# Mutating a nanobody against a Streptomyces PE domain-containing protein

Target, a PE domain-containing protein from Streptomyces: MSDIEALLEELRSLPATRASSARDIEALLAGVKSAAGRWADVLYEIHESAQGLVGPRAEAALEVAFRRAEESYVELEIALSDCVRPPGR

Starting nanobody, numbered sequentially rather than by an antibody scheme: QVQLQESGGGLVQPGGSLRLSCAASGRTFSRRPMSWFRQAPGKEREFVATAYASVDTTFYADSVQGRFTVSRDNAKNTVYLQMNSLKPEDTAVYYCAIGRGLDFDSGYAYWGQGTQVTVSS

All structures and outcomes here were predicted rather than measured, and real binding may differ.

## CDR3 and CDR2 against the target helices

The first mutant carried Leu102Phe in CDR3. Leu102 had packed against target Gly37, Glu70 and Tyr73, with a backbone hydrogen bond to Asp41. The short version for Leu102Phe: likely worse binding. The mutant could not be placed reliably on the target, perhaps because the rigid ring was too bulky for this spot.

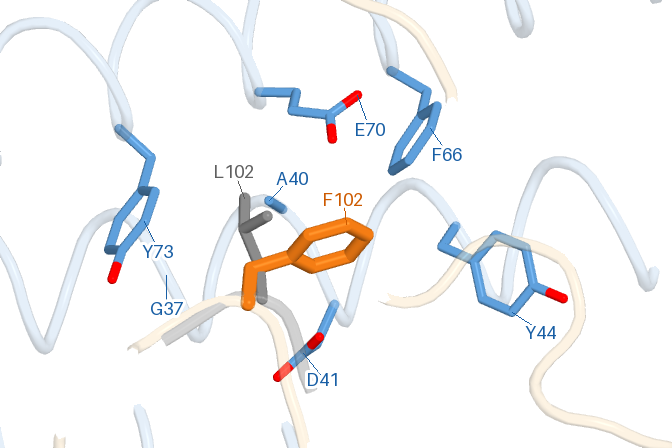
Leu102Phe near target Gly37, Asp41, Glu70 and Tyr73, with the old side chain gray, the new one orange and target residues blue. The close-ups each come from a single predicted structure, whose polar contacts are dashed; the description keeps to bonds found in a majority of the models.

Tyr52Ala and Ser54Gly came together in CDR2. Tyr52 had rested on target Tyr73 and Val74, while Ser54 touched Arg67 and hydrogen-bonded to Glu70 through backbone and side chain. Binding was evaluated for the pair, which was predicted to hurt it badly. No trustworthy pose emerged. Losing the ring, losing the hydroxyl or loosening the loop could each have contributed.

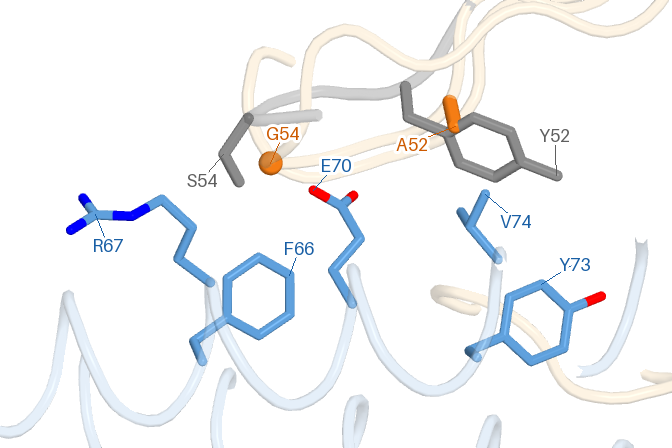
Tyr52Ala and Ser54Gly, laid onto the earlier pose, near target Arg67, Glu70, Tyr73 and Val74.

Phe59Trp enlarged a CDR2 ring that lay on target Val74, Glu77 and Ile78. Predicted binding verdict, Phe59Trp in the binder: steady. Tryptophan hydrogen-bonded to target Glu77 and packed on Glu77, Ile78 and Ser81, but left Val74. Binder Tyr52 gained a hydrogen bond to target Glu77 and lost its packing on Tyr73. Gains and losses may have cancelled, and the starting design remained the current lead.

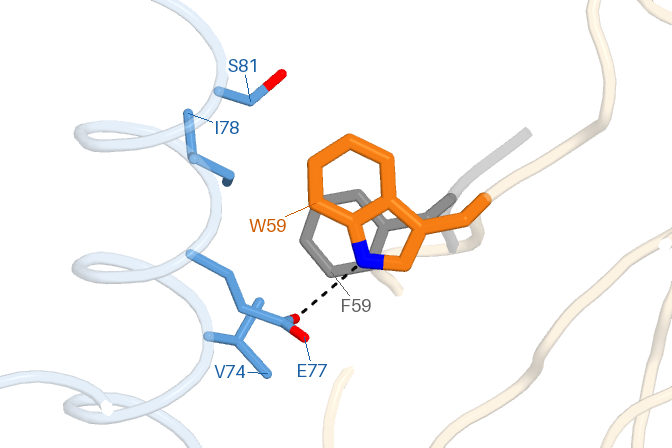
Phe59Trp beside target Val74, Glu77, Ile78 and Ser81.

Arg32Met, Ala53Asn and Leu102His spanned all three CDRs. Arg32 had only grazed target Tyr44, the Ala53 backbone bonded to Glu70, and Leu102 sat among Gly37, Glu70 and Tyr73. For this trio, the computed consequence was that binding worsened. The complex was too uncertain to read. A polar ring may have suited position 102 poorly, but the mutations could not be separated.

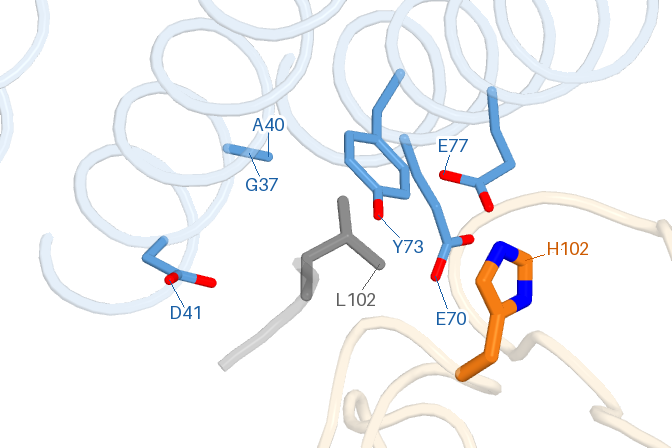
Leu102His, laid onto the earlier pose, near target Gly37, Asp41, Glu70 and Tyr73.

Ser106Tyr replaced a CDR3 residue that just brushed target Arg38. In this mutant, the binder's predicted hold on the target was about unchanged. Tyrosine packed on target Arg38 and hydrogen-bonded to the backbone at Ser34 and Arg38. Meanwhile, binder Tyr52 lost target Tyr73, binder Asp62 lost its salt bridge to target Arg85, and binder Asp103 lost its bond to target Ser34. The new contacts apparently only offset these losses, and the mutation was not kept.

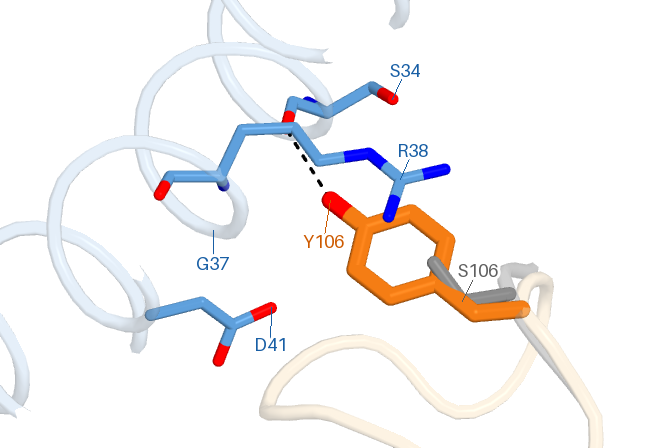
Ser106Tyr beside target Ser34, Gly37, Arg38 and Asp41.

Ser54Pro and Leu102Arg altered the serine bonded to target Glu70 and the leucine packed against Gly37, Glu70 and Tyr73. What the pair did, basically, was cut predicted binding sharply. No dependable pose was found. Proline lacks both a hydroxyl and a backbone NH, and arginine is long and charged, so either might have disrupted the fit.

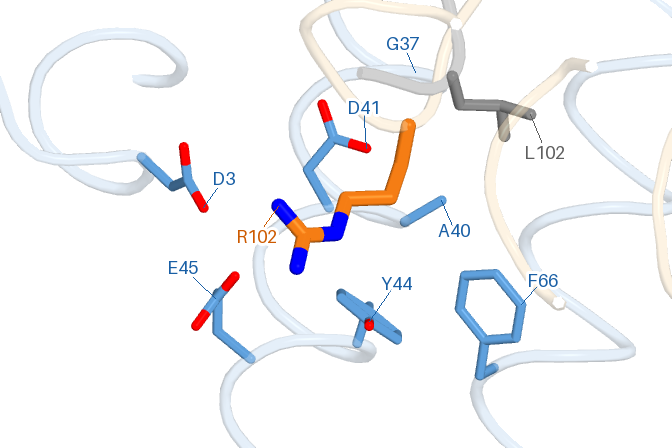
Leu102Arg, laid onto the earlier pose, near target Gly37, Ala40, Asp41, Tyr44 and Phe66.

## Around target Tyr73 and Glu77

Phe104Tyr added a hydroxyl to a CDR3 ring that packed on target Glu77. The short version for Phe104Tyr: likely better binding. Tyrosine made only glancing contact with target Lys33, Tyr73 and Glu77, while binder Thr28 gained a backbone hydrogen bond to target Tyr44. A hydroxyl might suit these polar neighbours, though the contacts did not clearly explain the gain. This mutant became the current lead.

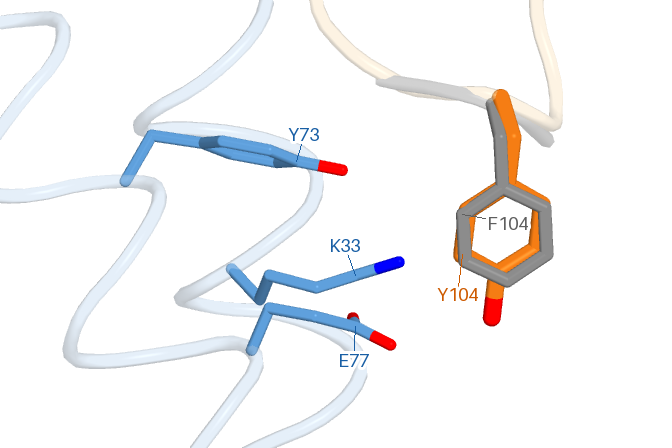
Phe104Tyr near target Lys33, Tyr73 and Glu77.

Phe59Pro and Leu102Val came next. Phe59 had covered target Val74, Glu77 and Ile78, and Leu102 touched Gly37, Glu70 and Tyr73. Binding was evaluated for the pair, which was predicted to help it, and both were carried forward. Proline made no lasting contact. Valine packed on target Gly37, Ala40, Phe66 and Tyr73 and kept the backbone bond to Asp41. Binder Ser30 replaced Thr28 in bonding to target Tyr44, and binder Tyr104 and Asp105 engaged target Tyr73 and Lys33, respectively. A shorter side chain may have seated CDR3 better, but this mutant could not assign the credit.

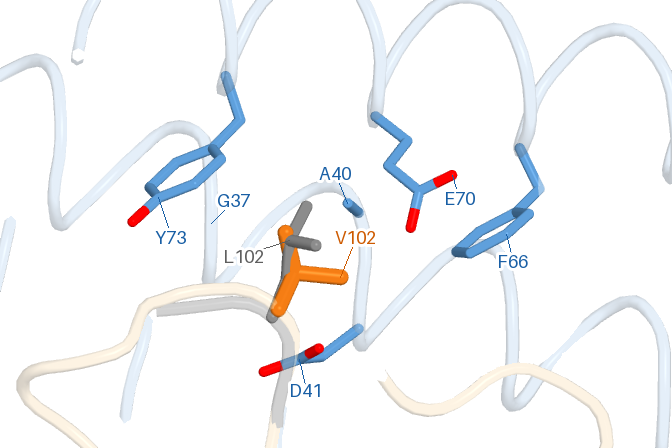
Leu102Val among target Gly37, Ala40, Asp41, Phe66 and Tyr73.

Tyr52Phe was combined with the reversions Val102Leu and Tyr104Phe. Tyr52 had packed on target Glu70, Tyr73 and Val74, Val102 on Gly37, Ala40, Phe66 and Tyr73, and Tyr104 on Glu77, with a backbone bond to Tyr73. Predicted binding verdict for the three: much worsened. The binder had no reliable placement. Undoing earlier CDR3 changes was a plausible cause, but the effect of Tyr52Phe could not be read separately.

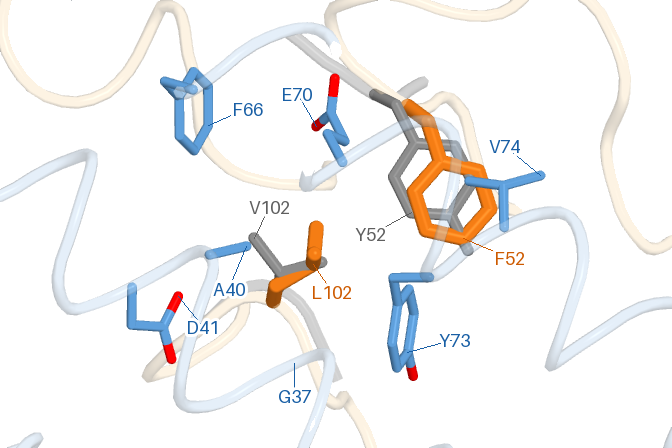
Val102Leu and Tyr52Phe near target Gly37, Ala40, Phe66, Glu70, Tyr73 and Val74.

Another mutant joined Tyr52Phe with Pro59Phe and Asp105Thr. Tyr52 had lain on target Glu70, Tyr73 and Val74, Pro59 had no persistent partner, and Asp105 formed a salt bridge with target Lys33. The computed consequence of this set was that binding improved, making it the current lead. Phe52 kept the same packing, Phe59 reached target Glu77 and Ile78, and Thr105 hydrogen-bonded to Lys33. Binder Tyr104 now packed on target Tyr73 and hydrogen-bonded to Glu77, although binder Ser30 and Asp103 lost their bonds to target Tyr44 and Ser34, respectively. Fuller aromatic coverage of the helix may have helped, though no mutation was isolated.

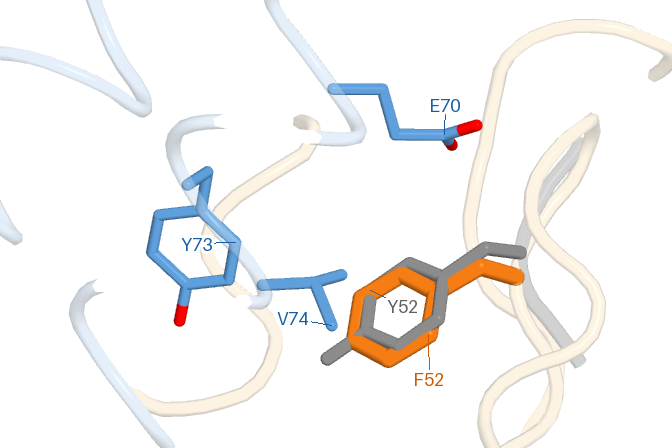
Tyr52Phe against target Glu70, Tyr73 and Val74.

## CDR3 from target Lys33 to Glu77

Asp103Glu lengthened an acidic side chain that formed a salt bridge with target Lys33 and both packed on and hydrogen-bonded to Tyr73. In this mutant, the binder's predicted hold was far weaker. Glutamate found no stable partner and the pose shifted. Despite some new contacts elsewhere, binder Ala53 and Ser54 lost their backbone bonds to target Glu70. The charge was the same, so the extra length probably spoiled the geometry.

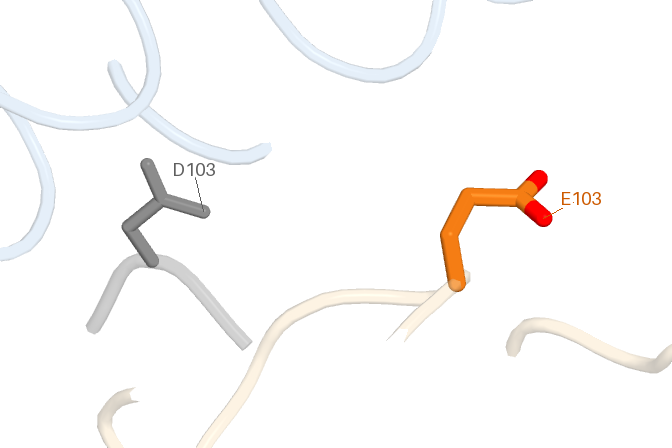
Asp103Glu, with the old binder laid onto the new pose and no target residue close enough to draw.

Phe59Pro returned alongside Tyr104Arg. Phe59 had rested on target Glu77 and Ile78, while Tyr104 packed on Tyr73 and Glu77 and hydrogen-bonded to the latter. What these mutations did, basically, was greatly reduce predicted binding. No credible pose remained. Proline had been tolerated in an earlier lead, which cast suspicion on the arginine, though removing both rings together may have been the problem.

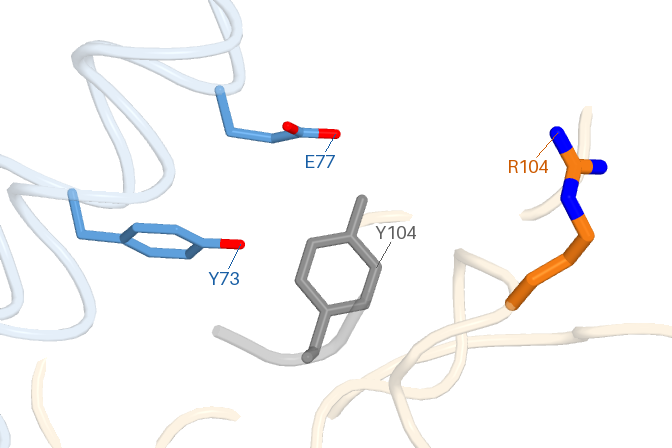
Tyr104Arg, laid onto the earlier pose, near target Tyr73 and Glu77.

Val102Leu was then made alone, replacing the valine nestled against target Gly37, Ala40, Phe66 and Tyr73. The short version for Val102Leu: likely worse binding. Leucine kept the backbone bond to target Asp41 and most of the packing, but touched Glu70 instead of Phe66. With the mutation isolated, the result suggested that compact, branched valine fitted this space better.

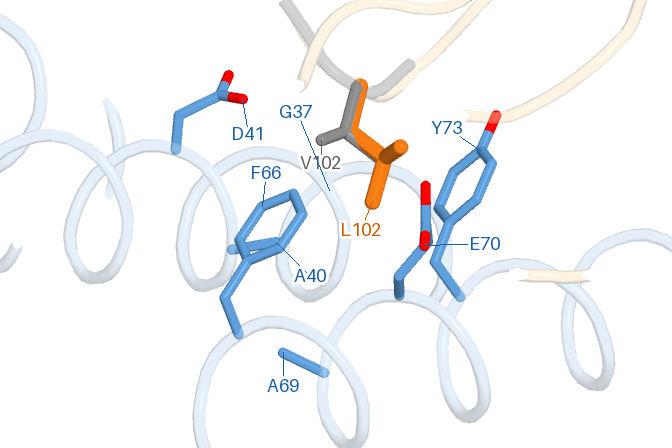
Val102Leu among target Gly37, Ala40, Asp41, Phe66, Glu70 and Tyr73.

## CDR2 and CDR1 along the acidic helix

Phe52Leu, Ser54Val and Tyr104Asp came together. Phe52 had covered target Glu70, Tyr73 and Val74, Ser54 bonded to Glu70, and Tyr104 engaged Tyr73 and Glu77. Binding was evaluated for the trio, which was predicted to hurt it severely. The pose moved, and Leu52 no longer reached target Val74. Val54 packed on target Phe66 and Arg67 but kept only the backbone bond to Glu70, and Asp104 held no contact. Lost packing, the missing hydroxyl and an acid placed near target Glu77 could all have mattered.

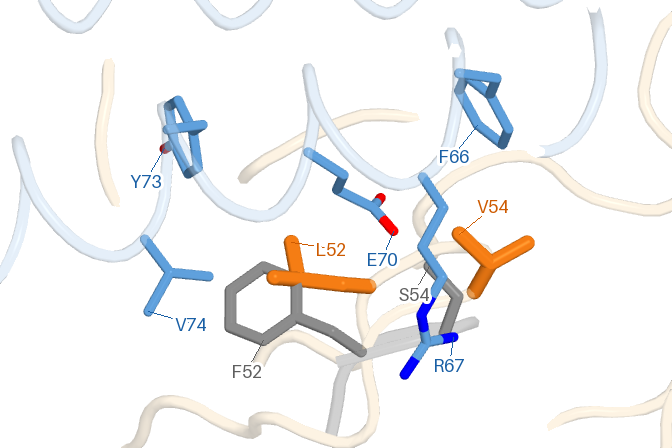
Ser54Val and Phe52Leu near target Phe66, Arg67, Glu70, Tyr73 and Val74.

Arg31Glu in CDR1 was paired with Phe52Tyr. Arg31 had packed on target Tyr44, Glu63 and Phe66 and formed a salt bridge with Glu63, while Phe52 lay on Glu70, Tyr73 and Val74. Predicted binding verdict for the pair: greatly worsened. Glu31 still touched target Tyr44 and hydrogen-bonded to His47, but sat close to the like-charged Glu63. Tyr52 kept its packing and bonded to target Glu77, while binder Val55 lost Glu70. Charge repulsion seemed the likelier cause, since earlier leads had carried Tyr52.

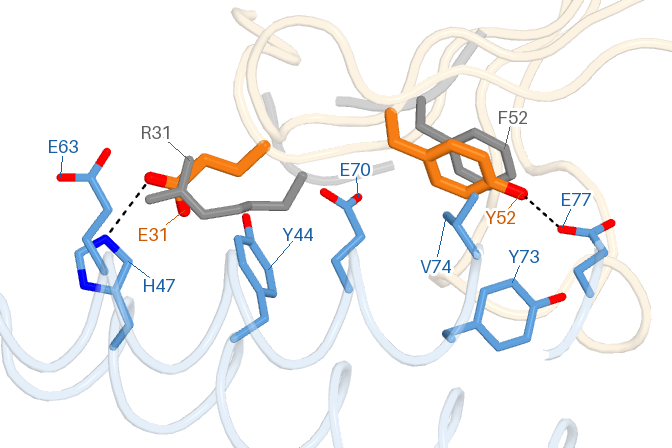
Arg31Glu and Phe52Tyr near target Tyr44, His47, Glu63, Tyr73 and Glu77.

## CDR3 beside target Lys33 and Gly37

Asp103Asn removed the charge from the residue linking target Lys33 and Tyr73. Its computed consequence was that binding worsened greatly. Asparagine kept the packing and hydrogen bond with target Tyr73, but the salt bridge disappeared, as did the bond from binder Thr105 to target Lys33. Together with Asp103Glu, this implied that the position needed both a negative charge and a short reach.

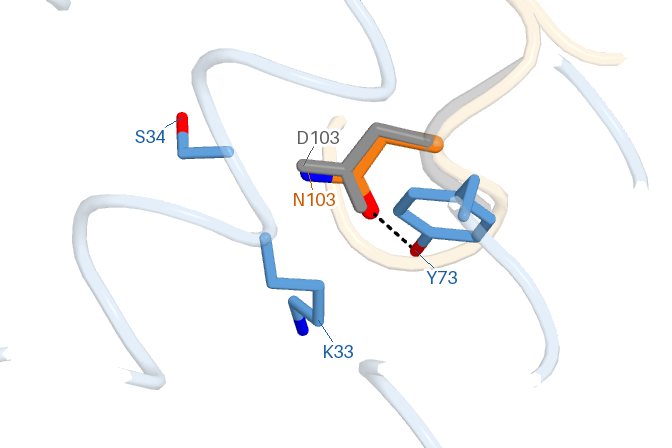
Asp103Asn near target Lys33, Ser34 and Tyr73.

Phe52Tyr, Val102Phe and Thr105Asp were combined. Phe52 had packed on target Glu70, Tyr73 and Val74, Val102 on Gly37, Ala40, Phe66 and Tyr73, and Thr105 bonded to Lys33. In this mutant, the binder's predicted hold was much weaker, and no pose could be trusted. Tyr52 and Asp105 had both appeared in earlier leads, so crowding at position 102 was a reasonable but unproven explanation.

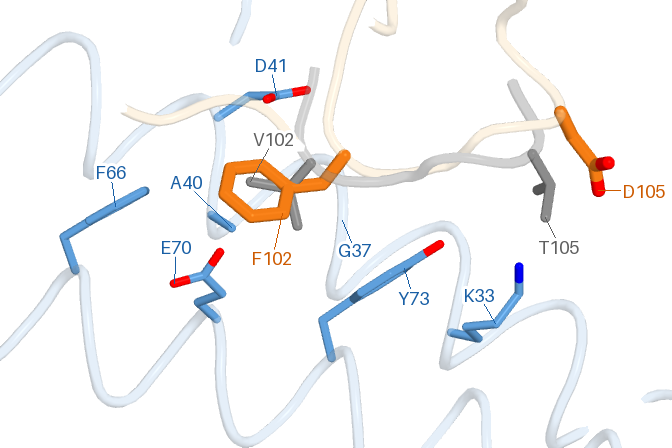
Val102Phe and Thr105Asp near target Lys33, Gly37, Ala40, Phe66 and Tyr73.

Val102Phe alone replaced the valine lying against target Gly37, Ala40, Phe66 and Tyr73. What it did, basically, was reduce predicted binding. The backbone bond to target Asp41 survived, but the ring packed on Glu70, Tyr73 and Val74. Binder Phe52 lost target Glu70 and Val74, and binder Arg31 lost its salt bridge to target Glu63. The ring apparently outgrew valine's space and displaced its neighbour.

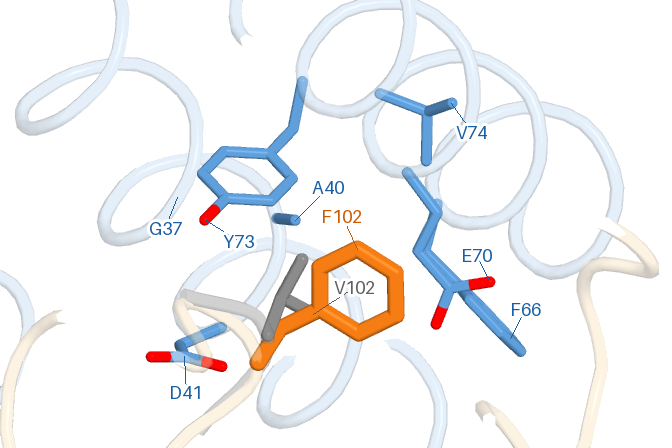
Val102Phe among target Gly37, Asp41, Glu70, Tyr73 and Val74.

## What the predictions favored

The best design overall carried Tyr52Phe, Leu102Val, Phe104Tyr and Asp105Thr. It was predicted to bind far better than the starting nanobody, with moderate confidence in its interface.

Final sequence: QVQLQESGGGLVQPGGSLRLSCAASGRTFSRRPMSWFRQAPGKEREFVATAFASVDTTFYADSVQGRFTVSRDNAKNTVYLQMNSLKPEDTAVYYCAIGRGVDYTSGYAYWGQGTQVTVSS

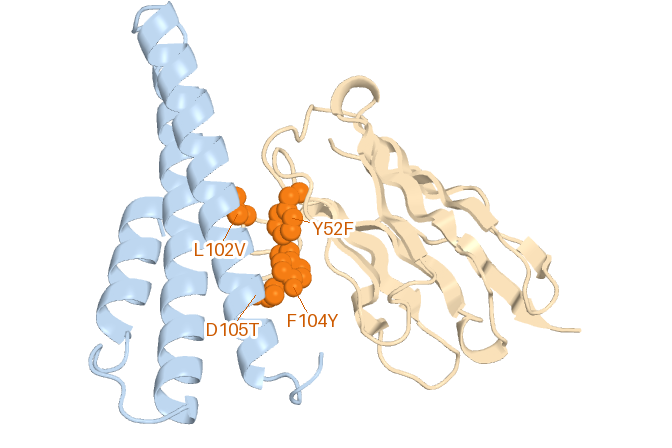
The whole final complex, with the target pale blue, the binder pale orange and side chains that differ from the start as orange spheres.

The clearest preferences lay in CDR3. The predictions favored a small hydrophobic valine at binder position 102, against target Gly37, Ala40, Phe66 and Tyr73. They favored aspartate at 103 for target Lys33 and Tyr73, and tyrosine at 104 for target Tyr73 and Glu77. Position 105 accommodated threonine or aspartate beside target Lys33.

In CDR2, the leading designs had an aromatic ring at 52 over target Tyr73 and Val74, and hydrogen bonds from Ala53, Ser54 and Val55 to target Glu70. In CDR1, they kept the positive Arg31 opposite target Glu63. These preferences were less certain because they came from combined mutations. Position 59 was more forgiving, and a larger ring there or a tyrosine at 106 brought no predicted gain.

The predictions argued against side chains larger than valine at 102 and against lengthening or neutralizing Asp103. More tentatively, they disfavored an acid at 31, a charged residue at 104, and removing the ring at 52 or the serine at 54.